Editing a minibinder against a restriction endonuclease PLD domain

The target was a restriction endonuclease PLD domain-containing protein from Streptococcaceae, possibly a single domain of it: MLIGGNMLYYEGLEEVIFSKHELLSEEPDELVVISGFLGPAPVERLNELSDMKITVIGGMYPRGLDARLWSSLERISKESNHIDILFTNCEIHSKIYIWKKQGKTLGALIGSANFSSNGLRTDYRESLADATRDTFAPLNTYYKFVLDKKNLKSPI

The starting design was an 84-residue helical minibinder: SERRRRERIREILEALIALAGPELRREVEEALREVEAAGDDEFIALARERLGVLFEKAGTDSDILEIFRALVELQREIRAADRE

The site lay at the target's N-terminal end. It comprised an opening loop (M1 to N6), a short strand (M7 to Y9), a turn (Y10 to G12), a helix bearing E15, V16, S19, K20 and E22, and a loop running from L23 to E27. The binder faced it with its third and fourth helices. All structures and binding outcomes described here were computed, and none was measured.

Each design was made from the running best and compared with it. Throughout, edited residues belong to the binder and their contact partners to the target.

The first edit, A18P, changed an alanine in the binder's first helix that had no stable contact with the target. Predicted binding was improved, and this design became the running best. The proline made no stable contact either, but binder F55 now reached target G5, and binder E56 formed a backbone hydrogen bond with N6. Proline restricts the backbone and may have shifted the helices, although the contacts do not show how the effect travelled.

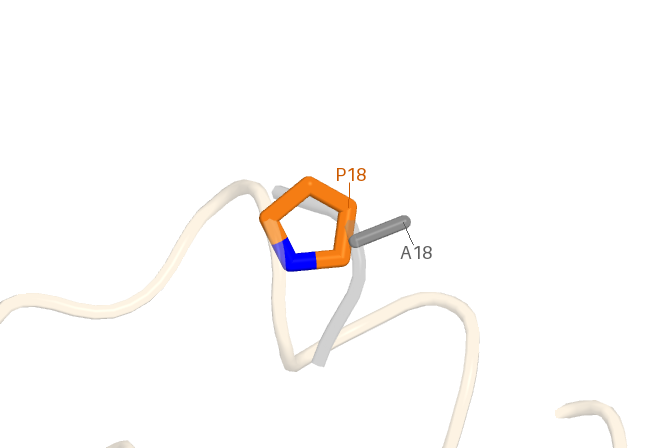
A18P is shown with the old binder superposed on the new pose and no target residue near enough to draw; close-ups show old side chains in gray, new ones in orange and target residues in blue. In every panel, a dashed line is a polar contact in that particular model; some don't hold up in repeat predictions, and the text doesn't count them.

G59Y+R69E altered a loop glycine that grazed target N6 and M7, and a fourth-helix arginine that formed a salt bridge with E15. The design was predicted to bind far worse, and it could not be placed reliably on the target. A glutamate facing E15 would turn attraction into repulsion, and tyrosine might have crowded the loop. Either could have been responsible.

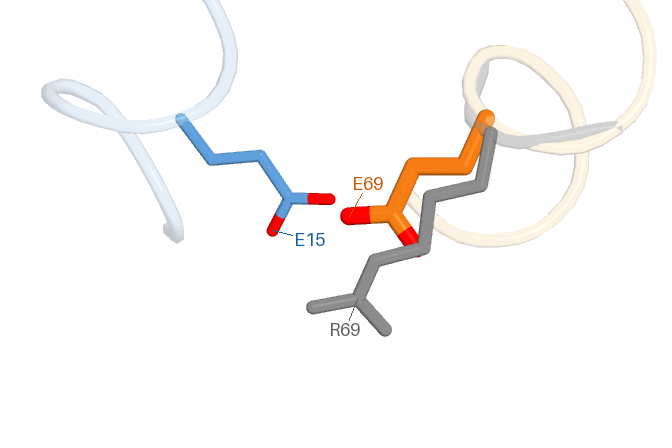
R69E is superposed on the earlier design's pose, beside target E15.

Q75L+R76H changed two fourth-helix residues directed at target E22. Q75 hydrogen-bonded to its backbone, and R76 paired with its charge. Predicted binding was greatly reduced, with no trustworthy model of the complex. Leucine has no side-chain hydrogen-bonding group, and histidine is shorter than arginine and mostly neutral, so both links to E22 were probably compromised.

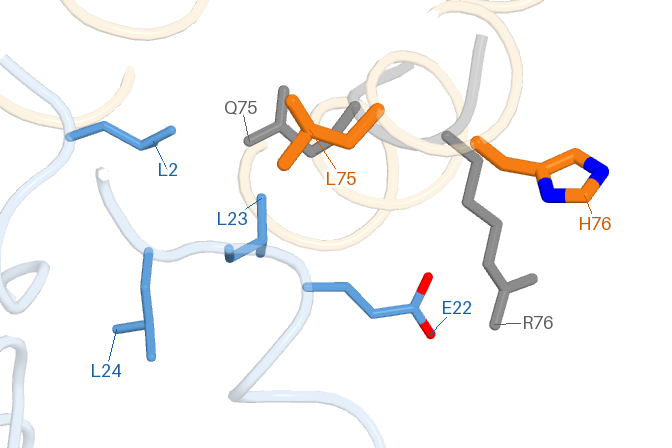
Q75L and R76H are superposed on the earlier pose, near target E22, L23 and L24.

In L51I+F68D, the third-helix leucine had rested against target L2, and the fourth-helix phenylalanine against Y9, V16, S19 and L23. The modelled interface deteriorated severely, leaving the binder's position uncertain. Burying a charged aspartate in this largely nonpolar patch would be costly, though a contribution from L51I could not be excluded.

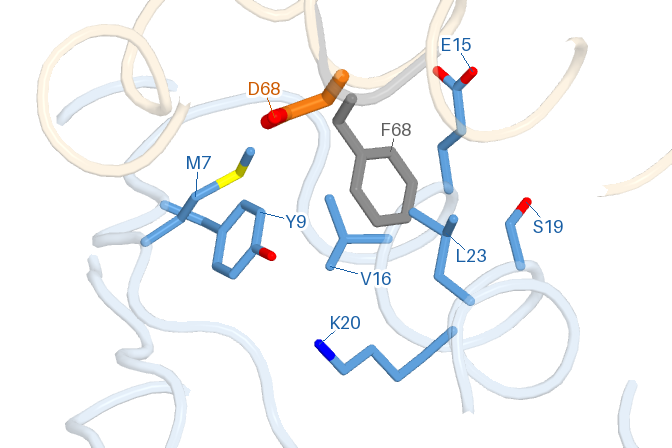
F68D is superposed on the earlier pose, among target Y9, V16, S19 and L23.

R26P+F55Y combined an edit in the binder's second helix, where R26 had no lasting target contact, with one in the third, where F55 lay against target L2, G4, G5, M7 and L23. The design was predicted to bind better and became the running best. Y55 kept those contacts and added a hydrogen bond to K20, while P26 stayed out of the interface. The hydroxyl plausibly supplied a polar link without sacrificing the ring's fit, but the proline may also have helped.

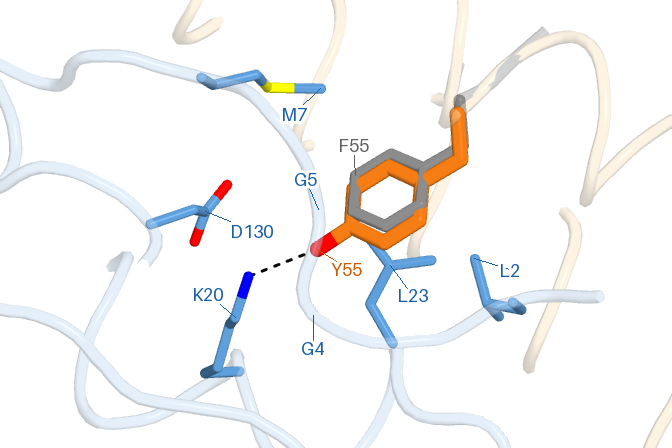
F55Y is shown with target L2, G4, G5, M7, K20 and L23.

Y55I+R69Y replaced that tyrosine and the arginine paired with target E15. Predicted binding was reduced. I55 touched only L23, and Y69 lay against E15 without a salt bridge. Binder L51 also lost L2, and binder R79 lost its hydrogen bond to the E22 backbone. Isoleucine apparently could not span the opening loop as a ring did, though the missing charge pair may have mattered too.

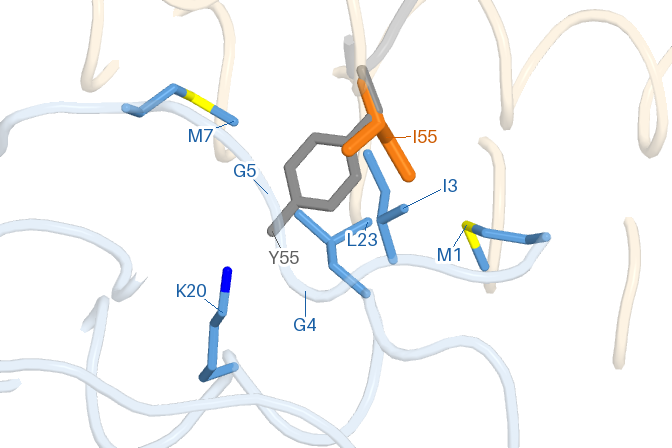
Y55I is shown near target G4, G5, K20 and L23.

I64P+I67V edited the beginning of the fourth helix, where I64 contacted target M7 and Y9 and I67 had no persistent partner. The modelled interface improved, and both edits were carried forward. P64 sat against L8 and Y10, and V67 brushed M7. Binder G59 gained a backbone hydrogen bond to N6, although binder Y55 lost M7, R79 lost its bond to the E22 backbone, and D63 came near the like-charged E11. Proline suits the first turn of a helix and may have seated it better along the strand, but the two edits were not separated.

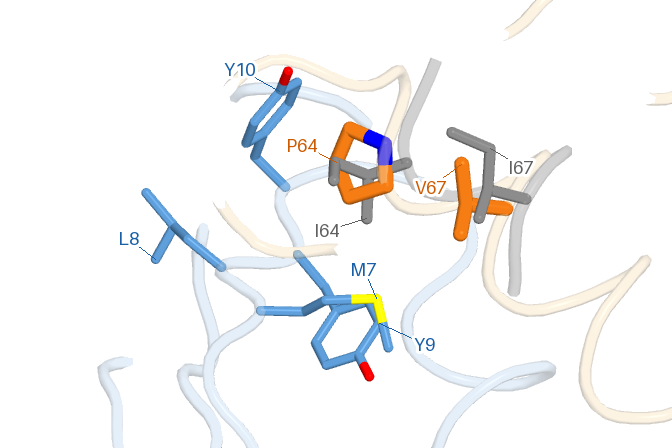
I64P and I67V are shown beside target M7, L8, Y9 and Y10.

A58V+F68M changed a third-helix alanine touching target M7 and the phenylalanine that now contacted Y9, V16, S19, K20 and L23. This design was predicted to bind much worse. M68 kept most of those partners but lost K20. V58 still touched M7 and made a backbone hydrogen bond to N6, but binder E56 and G59 lost theirs, and L51 left L2. The branched valine may have displaced the loop, and flexible methionine may have filled the patch less well than a ring.

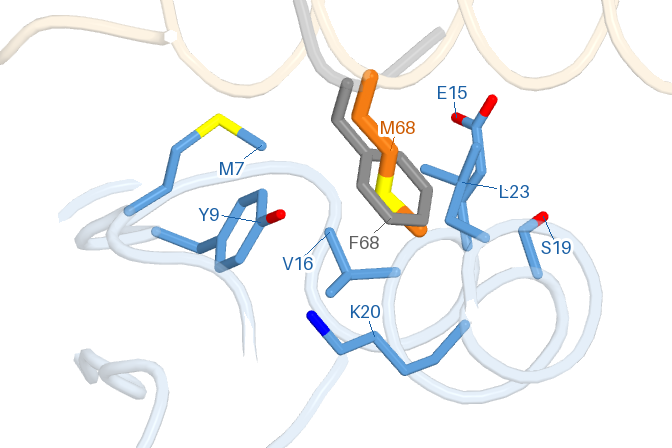
F68M is shown among target Y9, V16, S19, K20 and L23.

L65V+R79E altered opposite ends of the fourth helix. L65 lay against target E11 and G12, and R79 now hydrogen-bonded to the L24 backbone. Predicted binding was sharply reduced, and no dependable pose emerged. Valine might have been too short to cover the turn, while glutamate would have brought a negative charge toward target E22 and E27.

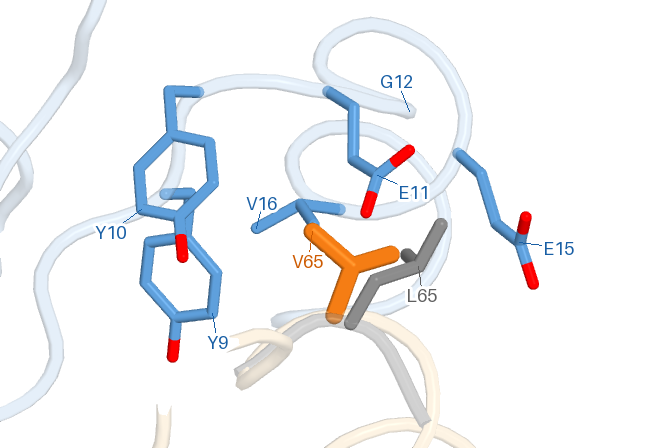
L65V is superposed on the earlier pose, near target E11, G12 and E15.

Y55W+R79P revisited that arginine together with Y55, which now contacted target L2, G4, G5 and L23 and hydrogen-bonded to the G4 backbone. The modelled interface deteriorated greatly, and the binder's placement was unreliable. Tryptophan may have been too bulky for the space, and a proline this late in a helix would be expected to disrupt it.

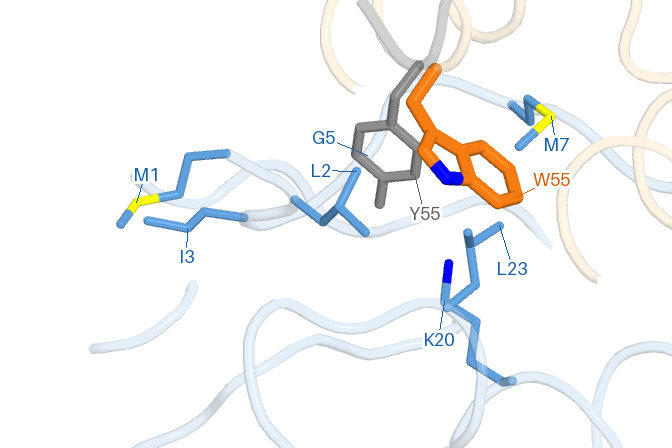
Y55W is superposed on the earlier pose, near target L2, G5, K20 and L23.

Y55F+R79K changed the same two residues, each hydrogen-bonded to the target backbone, at G4 and L24 respectively. The design was predicted to bind worse. F55 kept the ring's contacts without the hydrogen bond, and K79 exchanged the L24 bond for a salt bridge with E27. The two backbone bonds together seemed to be worth more than the new charge pair.

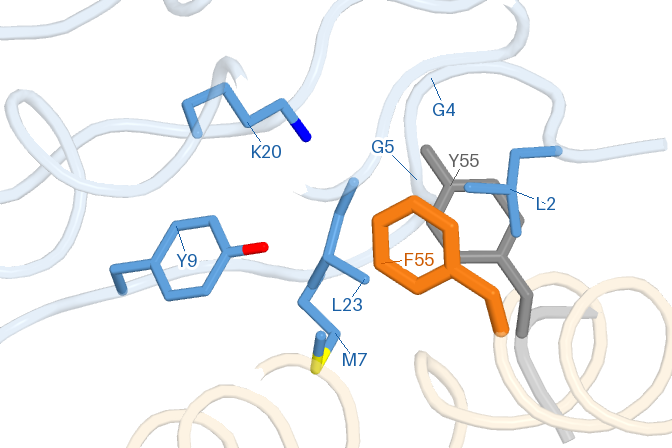
Y55F is shown with target L2, G4, G5 and L23.

P64V+R76Y replaced the proline lying against target L8 and Y10 and the arginine paired with E22. Predicted binding was heavily reduced, and the complex could not be modelled with confidence. Valine lacks proline's backbone constraint, and tyrosine cannot form a salt bridge, so the fourth helix may have loosened at both ends.

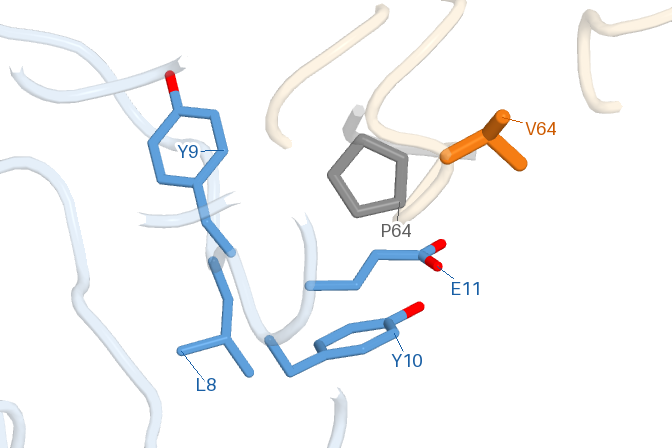
P64V is superposed on the earlier pose, beside target L8, Y9 and Y10.

In L71E+R79K, the fourth-helix leucine had touched target L23 and the arginine had bonded to the L24 backbone. The modelled interface deteriorated markedly. E71 remained against L23, and K79 again paired with E27. Binder G59 lost its bond to N6, and binder V72 lost contact with E22. Because the earlier design containing R79K had suffered less, the charge placed against nonpolar L23 was the likelier cause, though neither edit was tested alone.

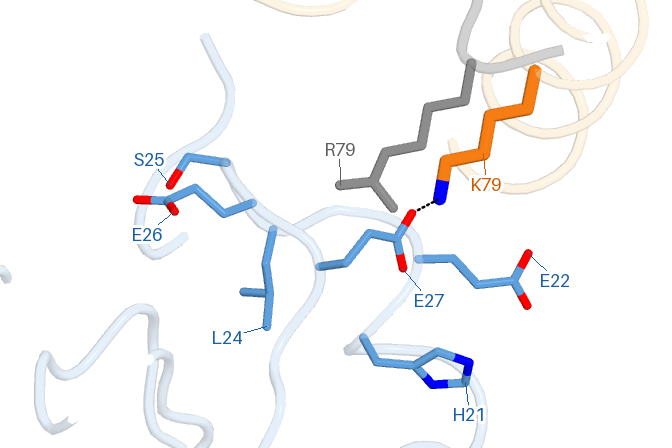
R79K is shown near target E22, L24 and E27.

Y55A+G59A changed the tyrosine spanning the target's opening loop and the glycine whose backbone bonded to N6. Predicted binding was reduced. A55 touched only I3, and A59 merely skimmed N6 and M7. Binder E56 also lost its bond to N6, and L51 lost L2. Removing the ring probably left the target loop poorly supported, and alanine may have restricted a turn that glycine allowed.

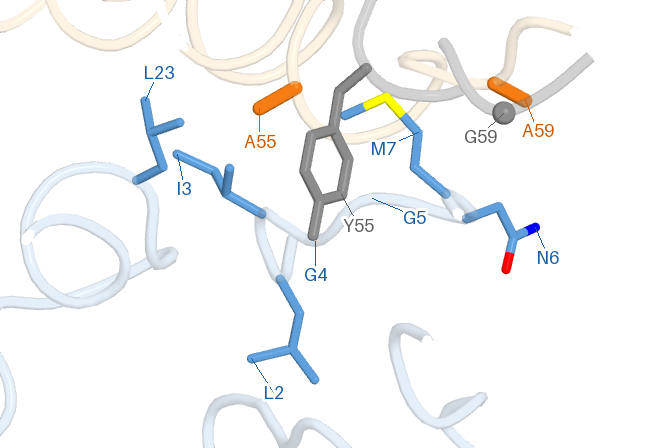
Y55A and G59A are shown with target I3, G4, G5, N6 and M7.

G52L+F68Y edited a third-helix glycine in faint contact with target M1 and L2, and the phenylalanine between the target's strand and helix. The design was predicted to bind worse. L52 met I3, while binder L51 and Y55 both lost L2. Y68 contacted M7, Y9, V16 and L23 and hydrogen-bonded to S19 and to the V16 and K20 backbones. These added bonds did not yield a net gain, perhaps because the leucine displaced the opening loop or because burying a hydroxyl carried its own cost.

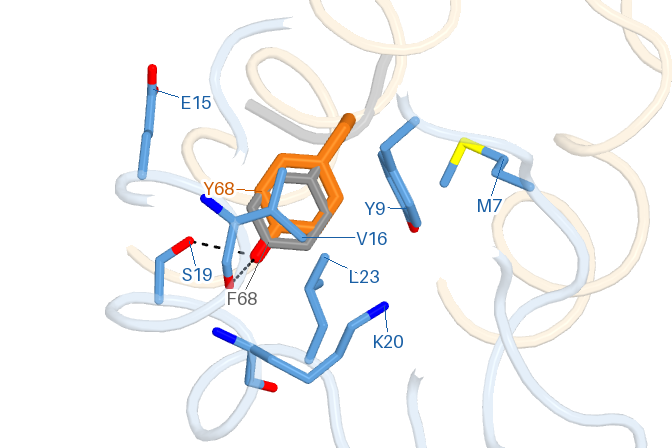
F68Y is shown among target Y9, V16, S19, K20 and L23.

P64D changed only the proline next to target L8 and Y10. The modelled interface deteriorated substantially. D64 touched M7 and hydrogen-bonded to the L8 backbone, but no longer reached Y10. A rigid, nonpolar ring apparently suited this strand better than a carboxylate, which is costly to strip of water and would add negative charge near target E11.

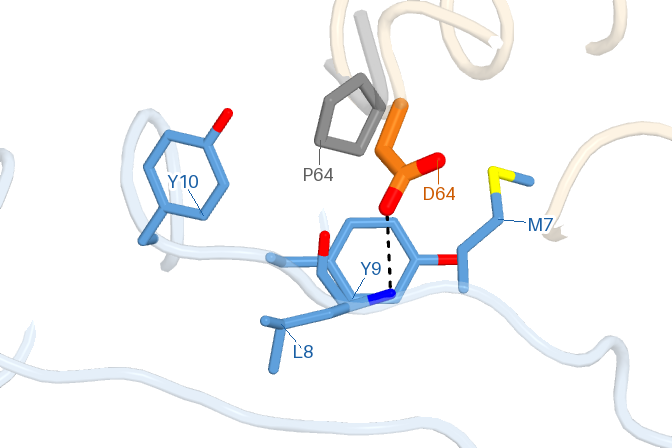
P64D is shown beside target M7, L8, Y9 and Y10.

L65A shortened the leucine covering target E11 and G12. The design was predicted to bind far worse. A65 kept E11 but lost G12, and binder R69 lost all contact with E15, including the salt bridge. Glycine leaves its backbone exposed, and leucine probably filled the space above G12 while steadying the neighbouring charge pair.

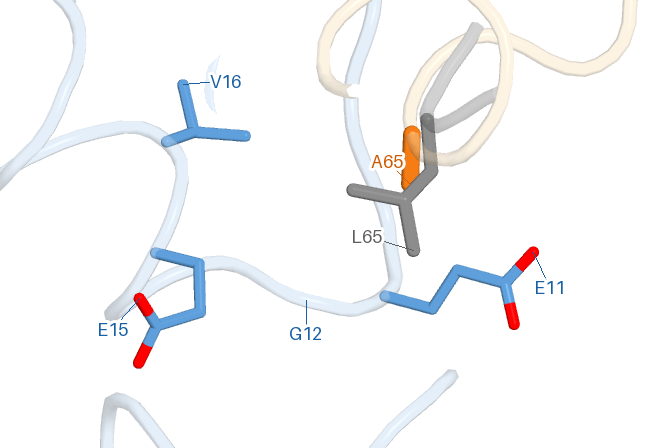
L65A is shown near target E11, G12, E15 and V16.

E56R+F68V replaced the third-helix glutamate with a backbone bond to target N6 and the phenylalanine contacting Y9, V16, S19, K20 and L23. Predicted binding was greatly reduced. R56 touched L2 in place of N6, and binder Y55 lost its bond to G4. V68 reached M7, Y9 and L23 but not V16, S19 or K20. Valine was probably too small to bridge strand and helix, although the disturbed loop could also have contributed.

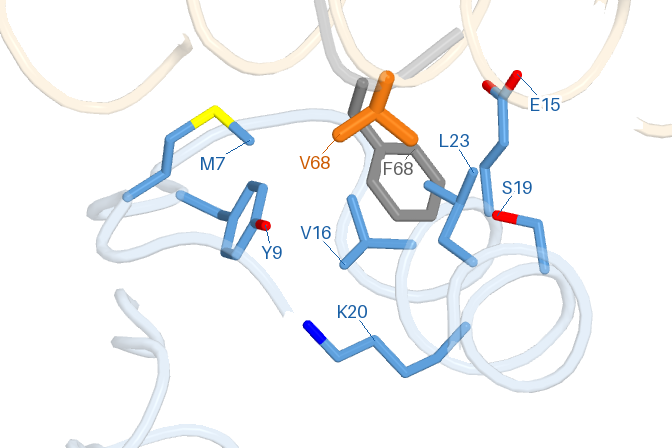
F68V is shown among target M7, Y9, V16, S19 and L23.

The best design overall carried A18P+R26P+F55Y+I64P+I67V. It had a confidently modelled interface and was predicted to bind far better than the starting design: SERRRRERIREILEALIPLAGPELRPEVEEALREVEAAGDDEFIALARERLGVLYEKAGTDSDPLEVFRALVELQREIRAADRE

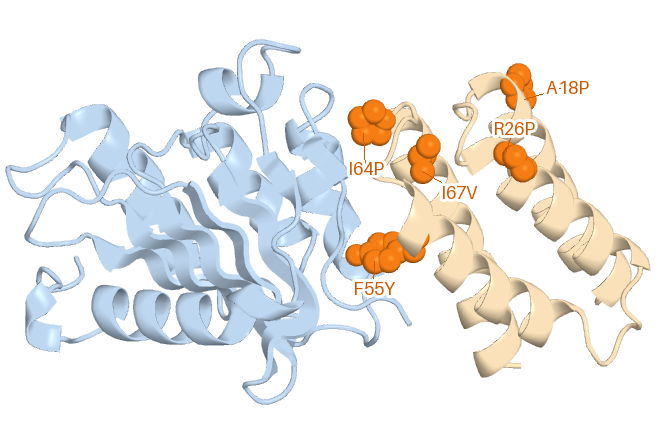
The complete complex shows the target in pale blue and the binder in pale orange, with side chains that differ from the start as orange spheres.

For this target, the predictions favored a nonpolar centre with polar links around it. Binder F68 spanned target Y9, V16, S19, K20 and L23, with L71 and V72 also covering L23. Tyrosine at binder position 55 lay along the opening loop and bonded to its backbone, while E56 and G59 held N6 through backbone bonds. Proline at 64 suited the target strand, and leucine at 65 covered G12. At the edges, binder R69 and R76 complemented target E15 and E22, and Q75 and R79 bonded to the L24 backbone. The prolines at binder positions 18 and 26 were retained without any direct contact to explain them.

The clearest changes to avoid, each tested alone, were aspartate at binder position 64 and alanine at 65. Paired edits gave less certain evidence against acids at 68, 69, 71 and 79, against replacing Y55, F68 or the edge arginines, and against added bulk at 52, 58 and 59. A new hydrogen bond or salt bridge did not by itself ensure better predicted binding, especially when existing contacts were lost along with it.